Substitutions in a minibinder against a VRR-NUC domain-containing protein

The target, from a VRR-NUC domain-containing protein: MRESVIEKKVTEYAKEQGWLSYKWSSPNSRGVPDRLYFKRCLVVVVEFKATNKKPSKLQKEIHKKLNEQGFLVHVIDSIETGKQLFTR

The starting binder, 66 residues long: QLSPEEQLRRILRFARNEPAAAKAELRRYLRDVGLSPREVEANVDKIFREHIRMMEKVIAEVIAAG

Computed backbone of the complex, before any changes:
């Protein structure tokens, strides 16, 4: 399944569950995760991938730095796994 | 009808005014994603501050985008 379809379906579900979402985009921050999700005090960070695809080397380096700062980056390559993340 | 940035400001105000309640939600999330109770307590204060900082950063970027 294509990344864009997974991202769209998961984001629609997250919004239905009360999450506010923004695409994370910066001209000078290559490799940042695709989207941020906010609900109450929570910041959830997601990198979407097509089915069975993995993050690039640059993305993995950025994910490691974010994890060290306490932002657990979720790599999501299926609609089901993505929806489970926002079921809370 | 609230704009996305006003919704985010309300979340930030909640975290600032009700930090114990906000941290309770954060503890649940951290446990759900696999941290042990010990790991949660060792990290929850730091992670809470970083979540607030990220919310502040996103608000600033939305305002700058205009």
């Amino acid at each position: 399944m294509r990344e864009s379809v997974i991202e769209k379906k998961v984001t629609e579900y997250a919004k239905e569950q009360g999450w506010l979402s923004y695409k994370w985009s910066s001209p000078n921050s290559r490799g940042v995760p695709d989207r941020l999700y906010f609900k109450r005090c929570l910041v959830v960070v997601v990198e979407f991938k097509a089915t069975n695809k993995k993050p690039s080397k640059l993305q993995k380096e950025i994910h490691k730095k974010l994890n060290e700062q306490g932002f657990l980056v979720h790599v999501i390559d299926s609609i089901e796994t993505g929806k489970q993340l926002f079921t809370r | 009808q609230l704009s996305p940035e006003e919704q985010l400001r309300r979340i930030l105000r909640f975290a600032r005014n009700e930090p114990a309640a906000a941290k309770a939600e954060l503890r649940r999330y951290l446990r759900d994603v696999g941290l042990s109770p010990r790991e949660v307590e060792a990290n929850v204060d730091k992670i809470f501050r970083e979540h607030i900082r990220m919310m502040e950063k996103v608000i600033a970027e939305v305002i700058a985008a205009g």

The site centered on hydrophobic side chains from the target's strands, including Leu20, Tyr22, Phe38, Leu42 and Val43, together with loops carrying Arg40 and Cys41, and Gly70, Phe71 and Leu72. Binder helix 1 lay against target Leu20, Tyr22, Phe38 and Arg40, helix 2 reached from target Arg40 to His74, and helix 3 ran from the target's Gly70 loop to Tyr22.

All structures and outcomes here were computed by a predictive model, not measured, and real binding may differ. Each step was made on, and compared with, the best design so far, called the parent. Substitutions always refer to the binder.

1. L26M/Y29W, in helix 2, ranked lower than the starting design and was dropped. Binder Leu26 had rested on target Leu42, while binder Tyr29 had touched target Leu42, Val44 and Arg88 and hydrogen-bonded to His74. Tryptophan is bulkier and lacks tyrosine's hydroxyl, which may have mattered, but the variant could not be placed reliably and neither substitution was tested alone.

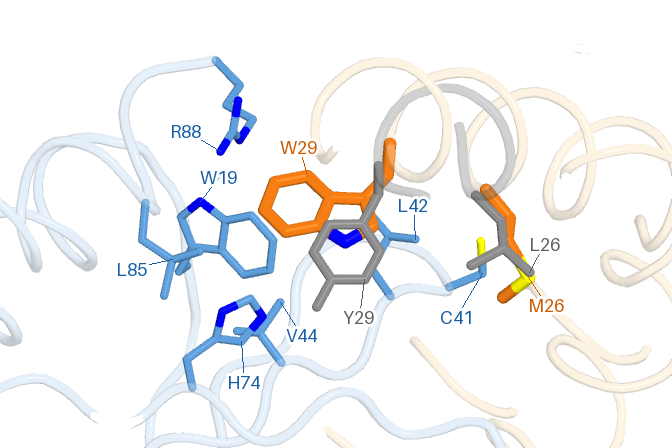
Y29W and L26M are shown near target Leu42, Val44, His74 and Arg88, with old side chains in gray, new ones in orange and target residues in blue. Throughout, dashed lines are the polar contacts of just the one model drawn; only those that persist from model to model count as bonds in the text.

2. H51Y/V58T, in helix 3, was predicted to be tolerated, without displacing the parent. Like the histidine, binder Tyr51 lay against target Val43 and Phe71 and hydrogen-bonded to the Val43 backbone. It added contact with target Leu42 and a bond to the Gly70 backbone, while binder Lys46 lost its bond to target Glu68. Threonine, similar in shape to valine, preserved position 58's contacts with target Tyr22 and Phe38.

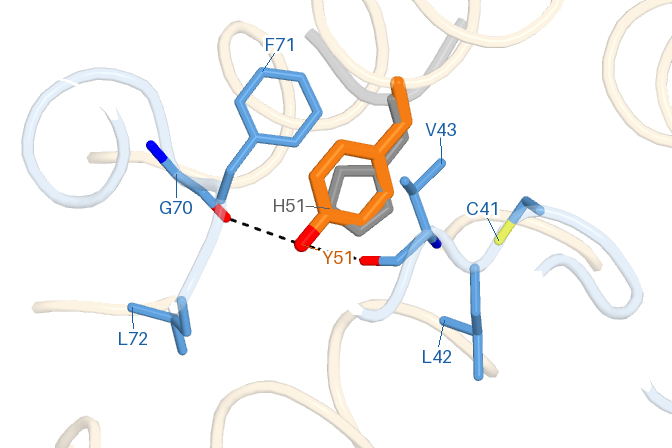
H51Y is shown with target Leu42, Val43, Gly70 and Phe71.

3. With H51L, predicted affinity fell sharply, and the parent stayed. No dependable model of the complex emerged. Leucine has neither a ring to lay against target Phe71 nor a polar group to offer the Val43 backbone, so hydrophobicity alone was probably insufficient here.

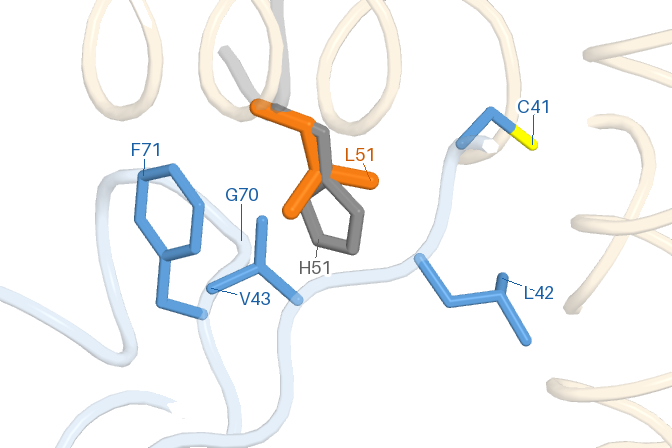
H51L is shown with target Val43, Gly70 and Phe71.

4. Q7Y, in helix 1, was inferior by the score and was discarded. Binder Gln7 had only grazed target Leu20, and the variant's placement was uncertain, so the contacts did not explain the decline.

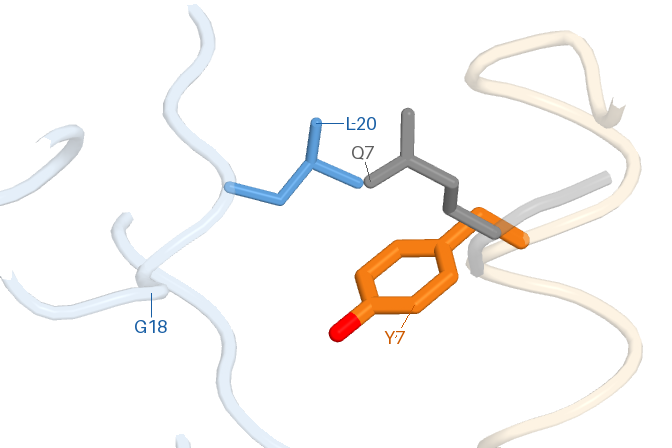
Q7Y is shown beside target Gly18 and Leu20.

5. V33N, in helix 2, ranked higher and became the parent. Valine had touched target Leu72 and His74, whereas asparagine retained only Leu72. Elsewhere, binder Tyr29 gained contact with target Leu72, and binder Glu61 formed a hydrogen bond to target Tyr22. The benefit may have come from these adjustments more than from the new amide itself.

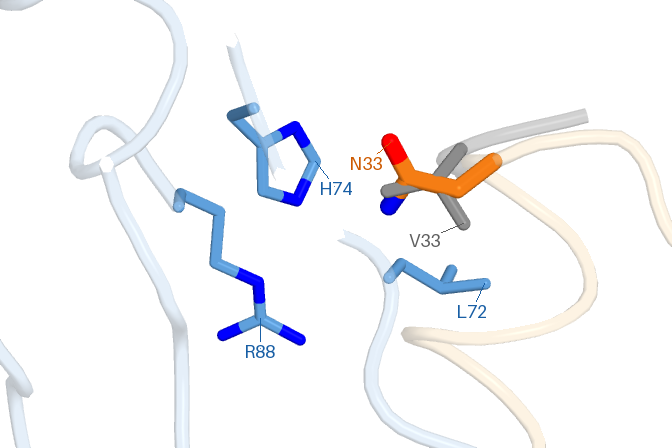
V33N is shown with target Leu72, His74 and Arg88.

6. Predicted affinity rose greatly with I59L, which was carried forward. Neither side chain at this helix 3 position made lasting contact with the target, but binder Met55, one turn away, now reached target Val43. Leucine generally suits a helix better than beta-branched isoleucine, so it may have helped indirectly by settling the helix that presented the contact residues.

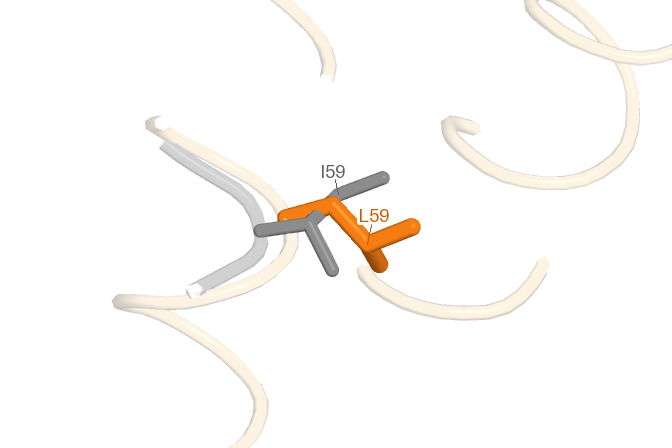
I59L is shown with no target residue close enough to be drawn.

7. L8K, in helix 1, was predicted to destabilize the complex severely and was rejected. Leucine had sat against target Leu20 and Phe38, while lysine merely brushed Leu20. Helix 3 also lost contacts, those of binder Met54 with target Leu36 and Val43 and of binder Val58 with target Tyr22. Placing a charge on this hydrophobic patch probably disturbed the packing of both helices.

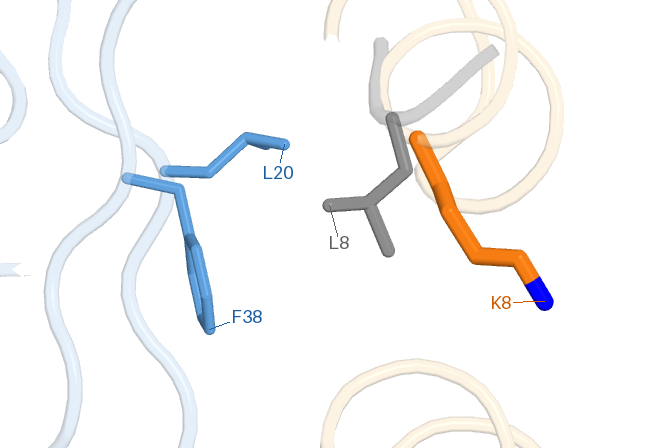
L8K is shown with target Leu20 and Phe38.

8. I11G/E50A was superior by the score and became the parent. Binder Gly11 gave up isoleucine's packing against target Phe38 and Arg40, retaining only a faint touch on Arg40 and Cys41, while binder Ala50 still met target Phe71. Binder Phe14, Leu35 and His51 gained contacts with target Cys41, Leu72 and Leu42, respectively, although binder Asn33 left target Leu72 and binder His51 lost a bond to the target's Gly70 backbone. Smaller side chains may have let the binder reseat, or alanine may have suited the aromatic ring better than a charge did. Neither substitution could be credited alone.

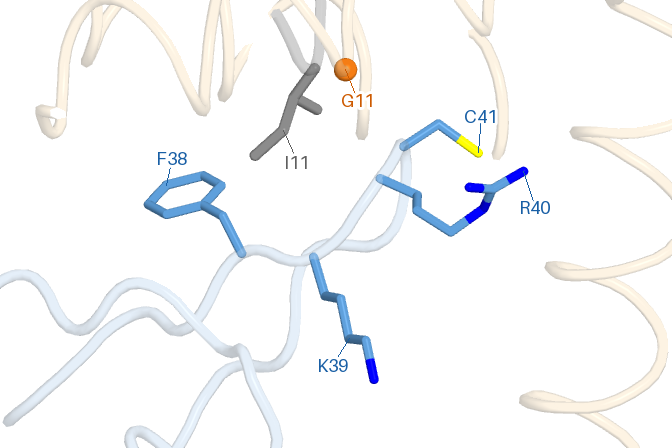
I11G is shown with target Phe38, Lys39, Arg40 and Cys41.

9. Q7F left the ranking about the same and was not retained. In this parent, binder Gln7 rested on target Leu20, and phenylalanine extended that contact to Phe38 and Lys39. Meanwhile, binder Tyr29 stopped packing against target His74. Covering more surface from helix 1 thus brought no net predicted benefit.

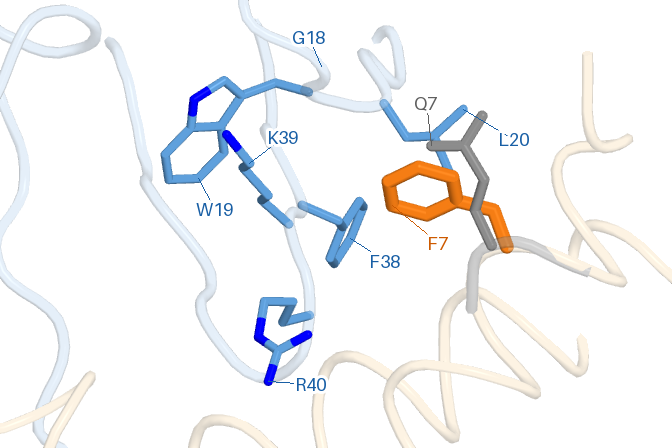
Q7F is shown with target Leu20, Phe38 and Lys39.

10. L8W/I47N was predicted to be highly damaging, so the parent stood. Binder Trp8 kept leucine's contacts with target Leu20 and Phe38 and added Tyr22. Binder Asn47, in helix 3, stayed against target Gly70 and added a hydrogen bond to its backbone. Further contacts appeared elsewhere, so the contacts alone did not account for the loss. The large indole may have fitted poorly where leucine had been, but its effect was not separated from the asparagine's.

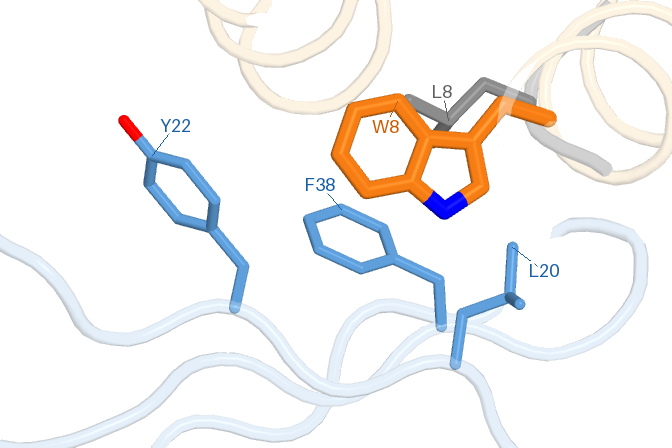
L8W is shown with target Leu20, Tyr22 and Phe38.

11. I47T/F48R, in helix 3, was predicted to stabilize the complex, and both substitutions entered the parent. Binder Thr47 replaced nonpolar contact with target Gly70 by a hydrogen bond to its backbone. Binder Phe48 had only skimmed target Cys41, and arginine found no consistent partner. Binder Glu25 gained contact with target Cys41 and Leu42, and binder Asn33 regained target Leu72, while binder Leu35, Met55 and Glu61 lost interactions with target Leu72, Val43 and Tyr22, respectively. A small hydroxyl-bearing residue plausibly suited the accessible backbone at a glycine, though the arginine could also have contributed.

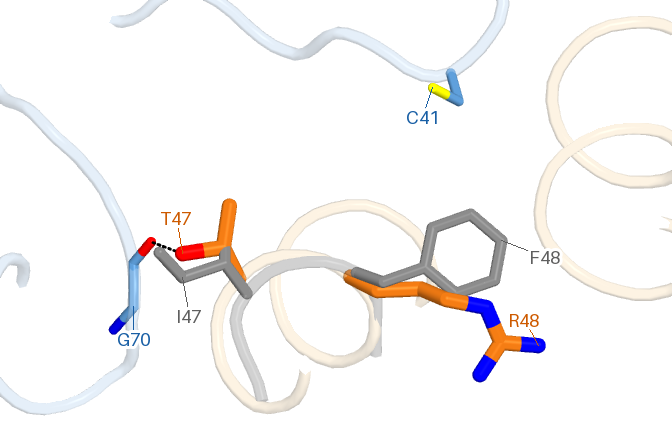
I47T and F48R are shown with target Cys41 and Gly70.

12. E25R, a charge reversal in helix 2, scored about level with the parent, which was kept. Arginine lost glutamate's salt bridge and packing with target Arg40 but still touched Cys41 and Leu42, and binder Ala15 gained contact with target Cys41. The salt bridge therefore seemed dispensable, as ion pairs that compete with water often are.

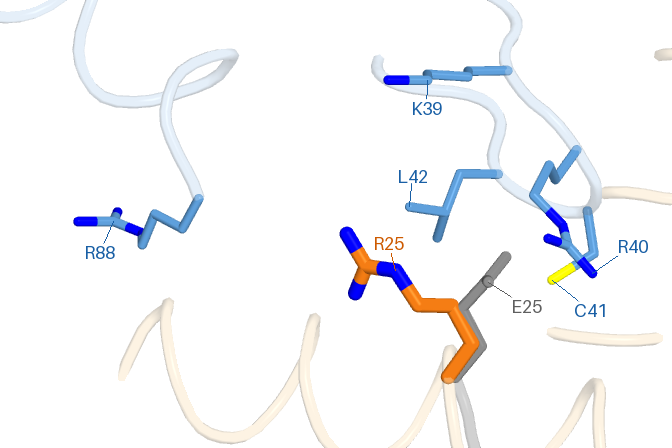
E25R is shown with target Arg40, Cys41 and Leu42.

13. Predicted affinity hardly moved with G11M, and glycine remained. Methionine reached from helix 1 to target Phe38, Lys39 and Arg40, where glycine had made little contact. Binder Ala15 also met target Cys41, while binder Glu25 left target Leu42. Since restoring a hydrophobic side chain made little difference, position 11 appeared not to carry the interface.

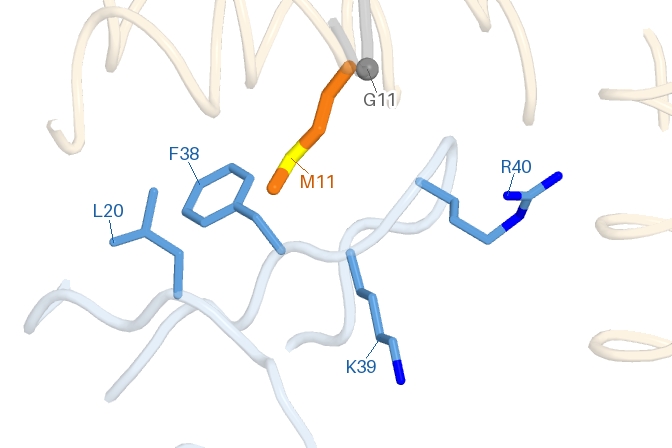
G11M is shown with target Phe38, Lys39 and Arg40.

14. V58Q was predicted to be neutral and was not adopted. Glutamine lay against target Tyr22 and Phe38 as valine had, perhaps using the methylene groups beneath its amide. Binder Gln7 gained contact with target Leu20, and binder Glu25 lost target Leu42. Together with the threonine in step 2, this suggested that position 58 accepted some polarity while covering these rings.

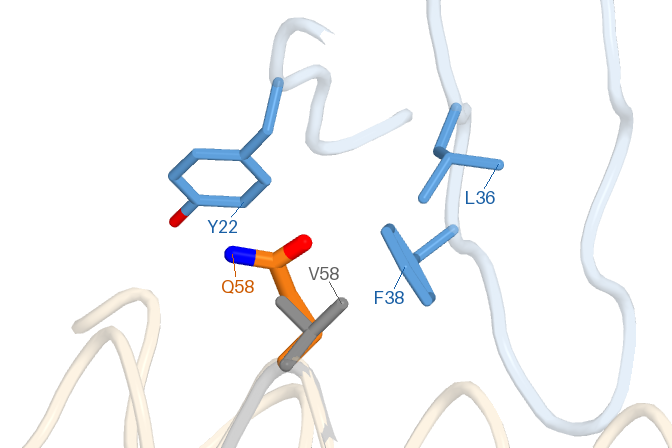
V58Q is shown with target Tyr22, Leu36 and Phe38.

15. E25L ranked alongside the parent and did not replace it. Leucine preserved the packing against target Arg40, Cys41 and Leu42 but could not form a salt bridge. This supported the inference from step 12 that a negative charge was unnecessary here.

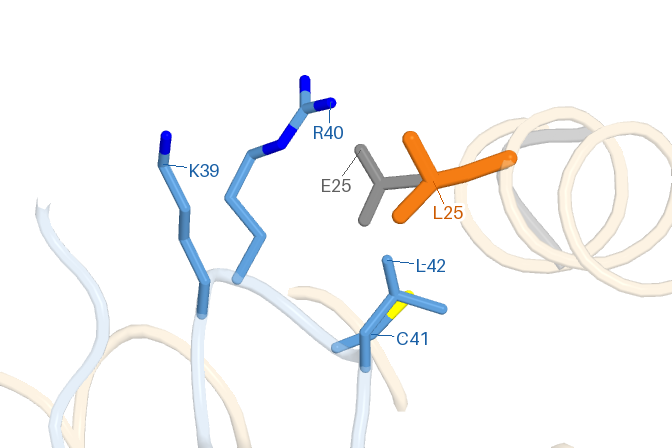
E25L is shown with target Arg40, Cys41 and Leu42.

16. E25D/R28Y made no clear difference to the score, leaving the parent in place. The shorter binder Asp25 held the salt bridge to target Arg40 but lost the packing against Arg40, Cys41 and Leu42. Neither residue at binder position 28 engaged the target consistently. Position 25 had now given up its ion pair in some variants and its packing in another, with no evident cost.

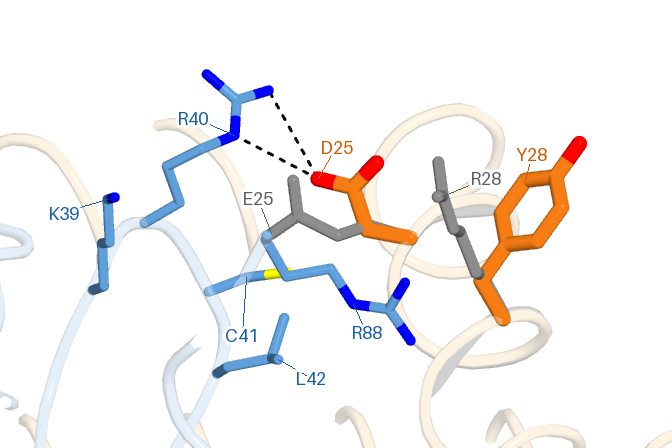
E25D and R28Y are shown with target Arg40, Cys41, Leu42 and Arg88.

17. P4Q, at the beginning of helix 1, was predicted to be tolerated but was not carried forward. Both proline and glutamine touched target Leu20, so that contact apparently did not require the proline ring. Binder Glu61 recovered its hydrogen bond to target Tyr22, while binder Glu25 lost contact with target Leu42.

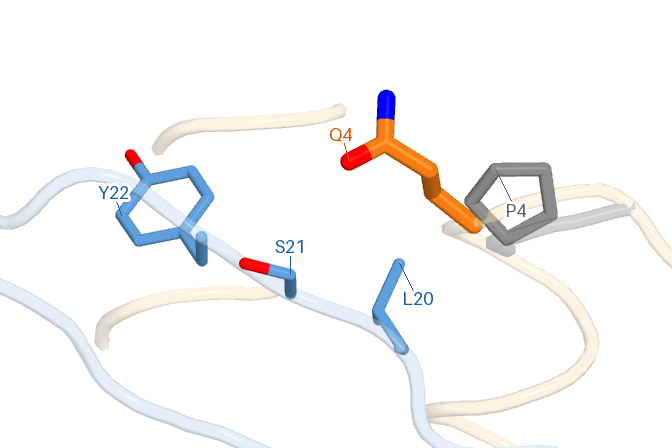
P4Q is shown with target Leu20, Ser21 and Tyr22.

18. H51Y, this time alone, left predicted affinity about unchanged, and histidine was retained. Both rings fitted against target Leu42, Val43 and Phe71 and bonded to the Val43 backbone. Tyrosine lacked histidine's bond to the backbone of target Cys41, and binder Tyr29 and Leu30 lost packing with target His74 and Leu72, respectively. Set beside the leucine in step 3, this suggested that the important feature was a ring able to hydrogen-bond to target Val43.

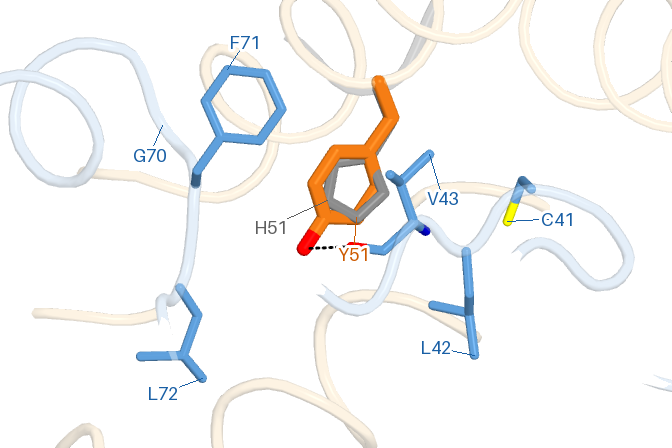
H51Y is shown with target Cys41, Leu42, Val43 and Phe71.

The best design overall came from step 11. It carried I11G/V33N/I47T/F48R/E50A/I59L, ranked far higher than the start and had a confidently predicted interface.

Its sequence was: QLSPEEQLRRGLRFARNEPAAAKAELRRYLRDNGLSPREVEANVDKTRRAHIRMMEKVLAEVIAAG

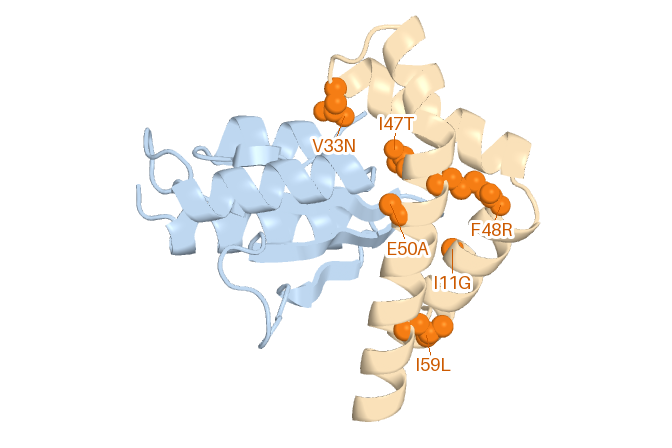
The whole final complex is shown with the target in pale blue, the binder in pale orange and the side chains that differ from the start as orange spheres.

Against this target, the predictions most clearly favored leucine at binder position 8, on target Leu20 and Phe38, and a hydrogen-bonding ring, histidine or tyrosine, at binder position 51, against target Val43 and Phe71. Around them, binder Met54, Met55, Val58 and Val62 covered the hydrophobic surface that included target Tyr22 and Phe38, although only position 58 among these was varied. Binder Leu26 and Tyr29, both on target Leu42 and with the tyrosine bonded to His74, were preferred as a pair to methionine and tryptophan.

The predictions also favored binder Asn33 beside target Leu72 and, strongly, binder Leu59 away from direct contact. Binder Gly11 with Ala50, and Thr47 with Arg48, were favored as pairs, the threonine bonding to the backbone of target Gly70. Binder positions 4, 11, 25 and 58 accepted quite different side chains, and extra contacts did not by themselves raise the ranking. The changes to avoid, as modelled, were lysine at position 8, leucine at 51, tyrosine at 7, and the combinations L26M/Y29W and L8W/I47N.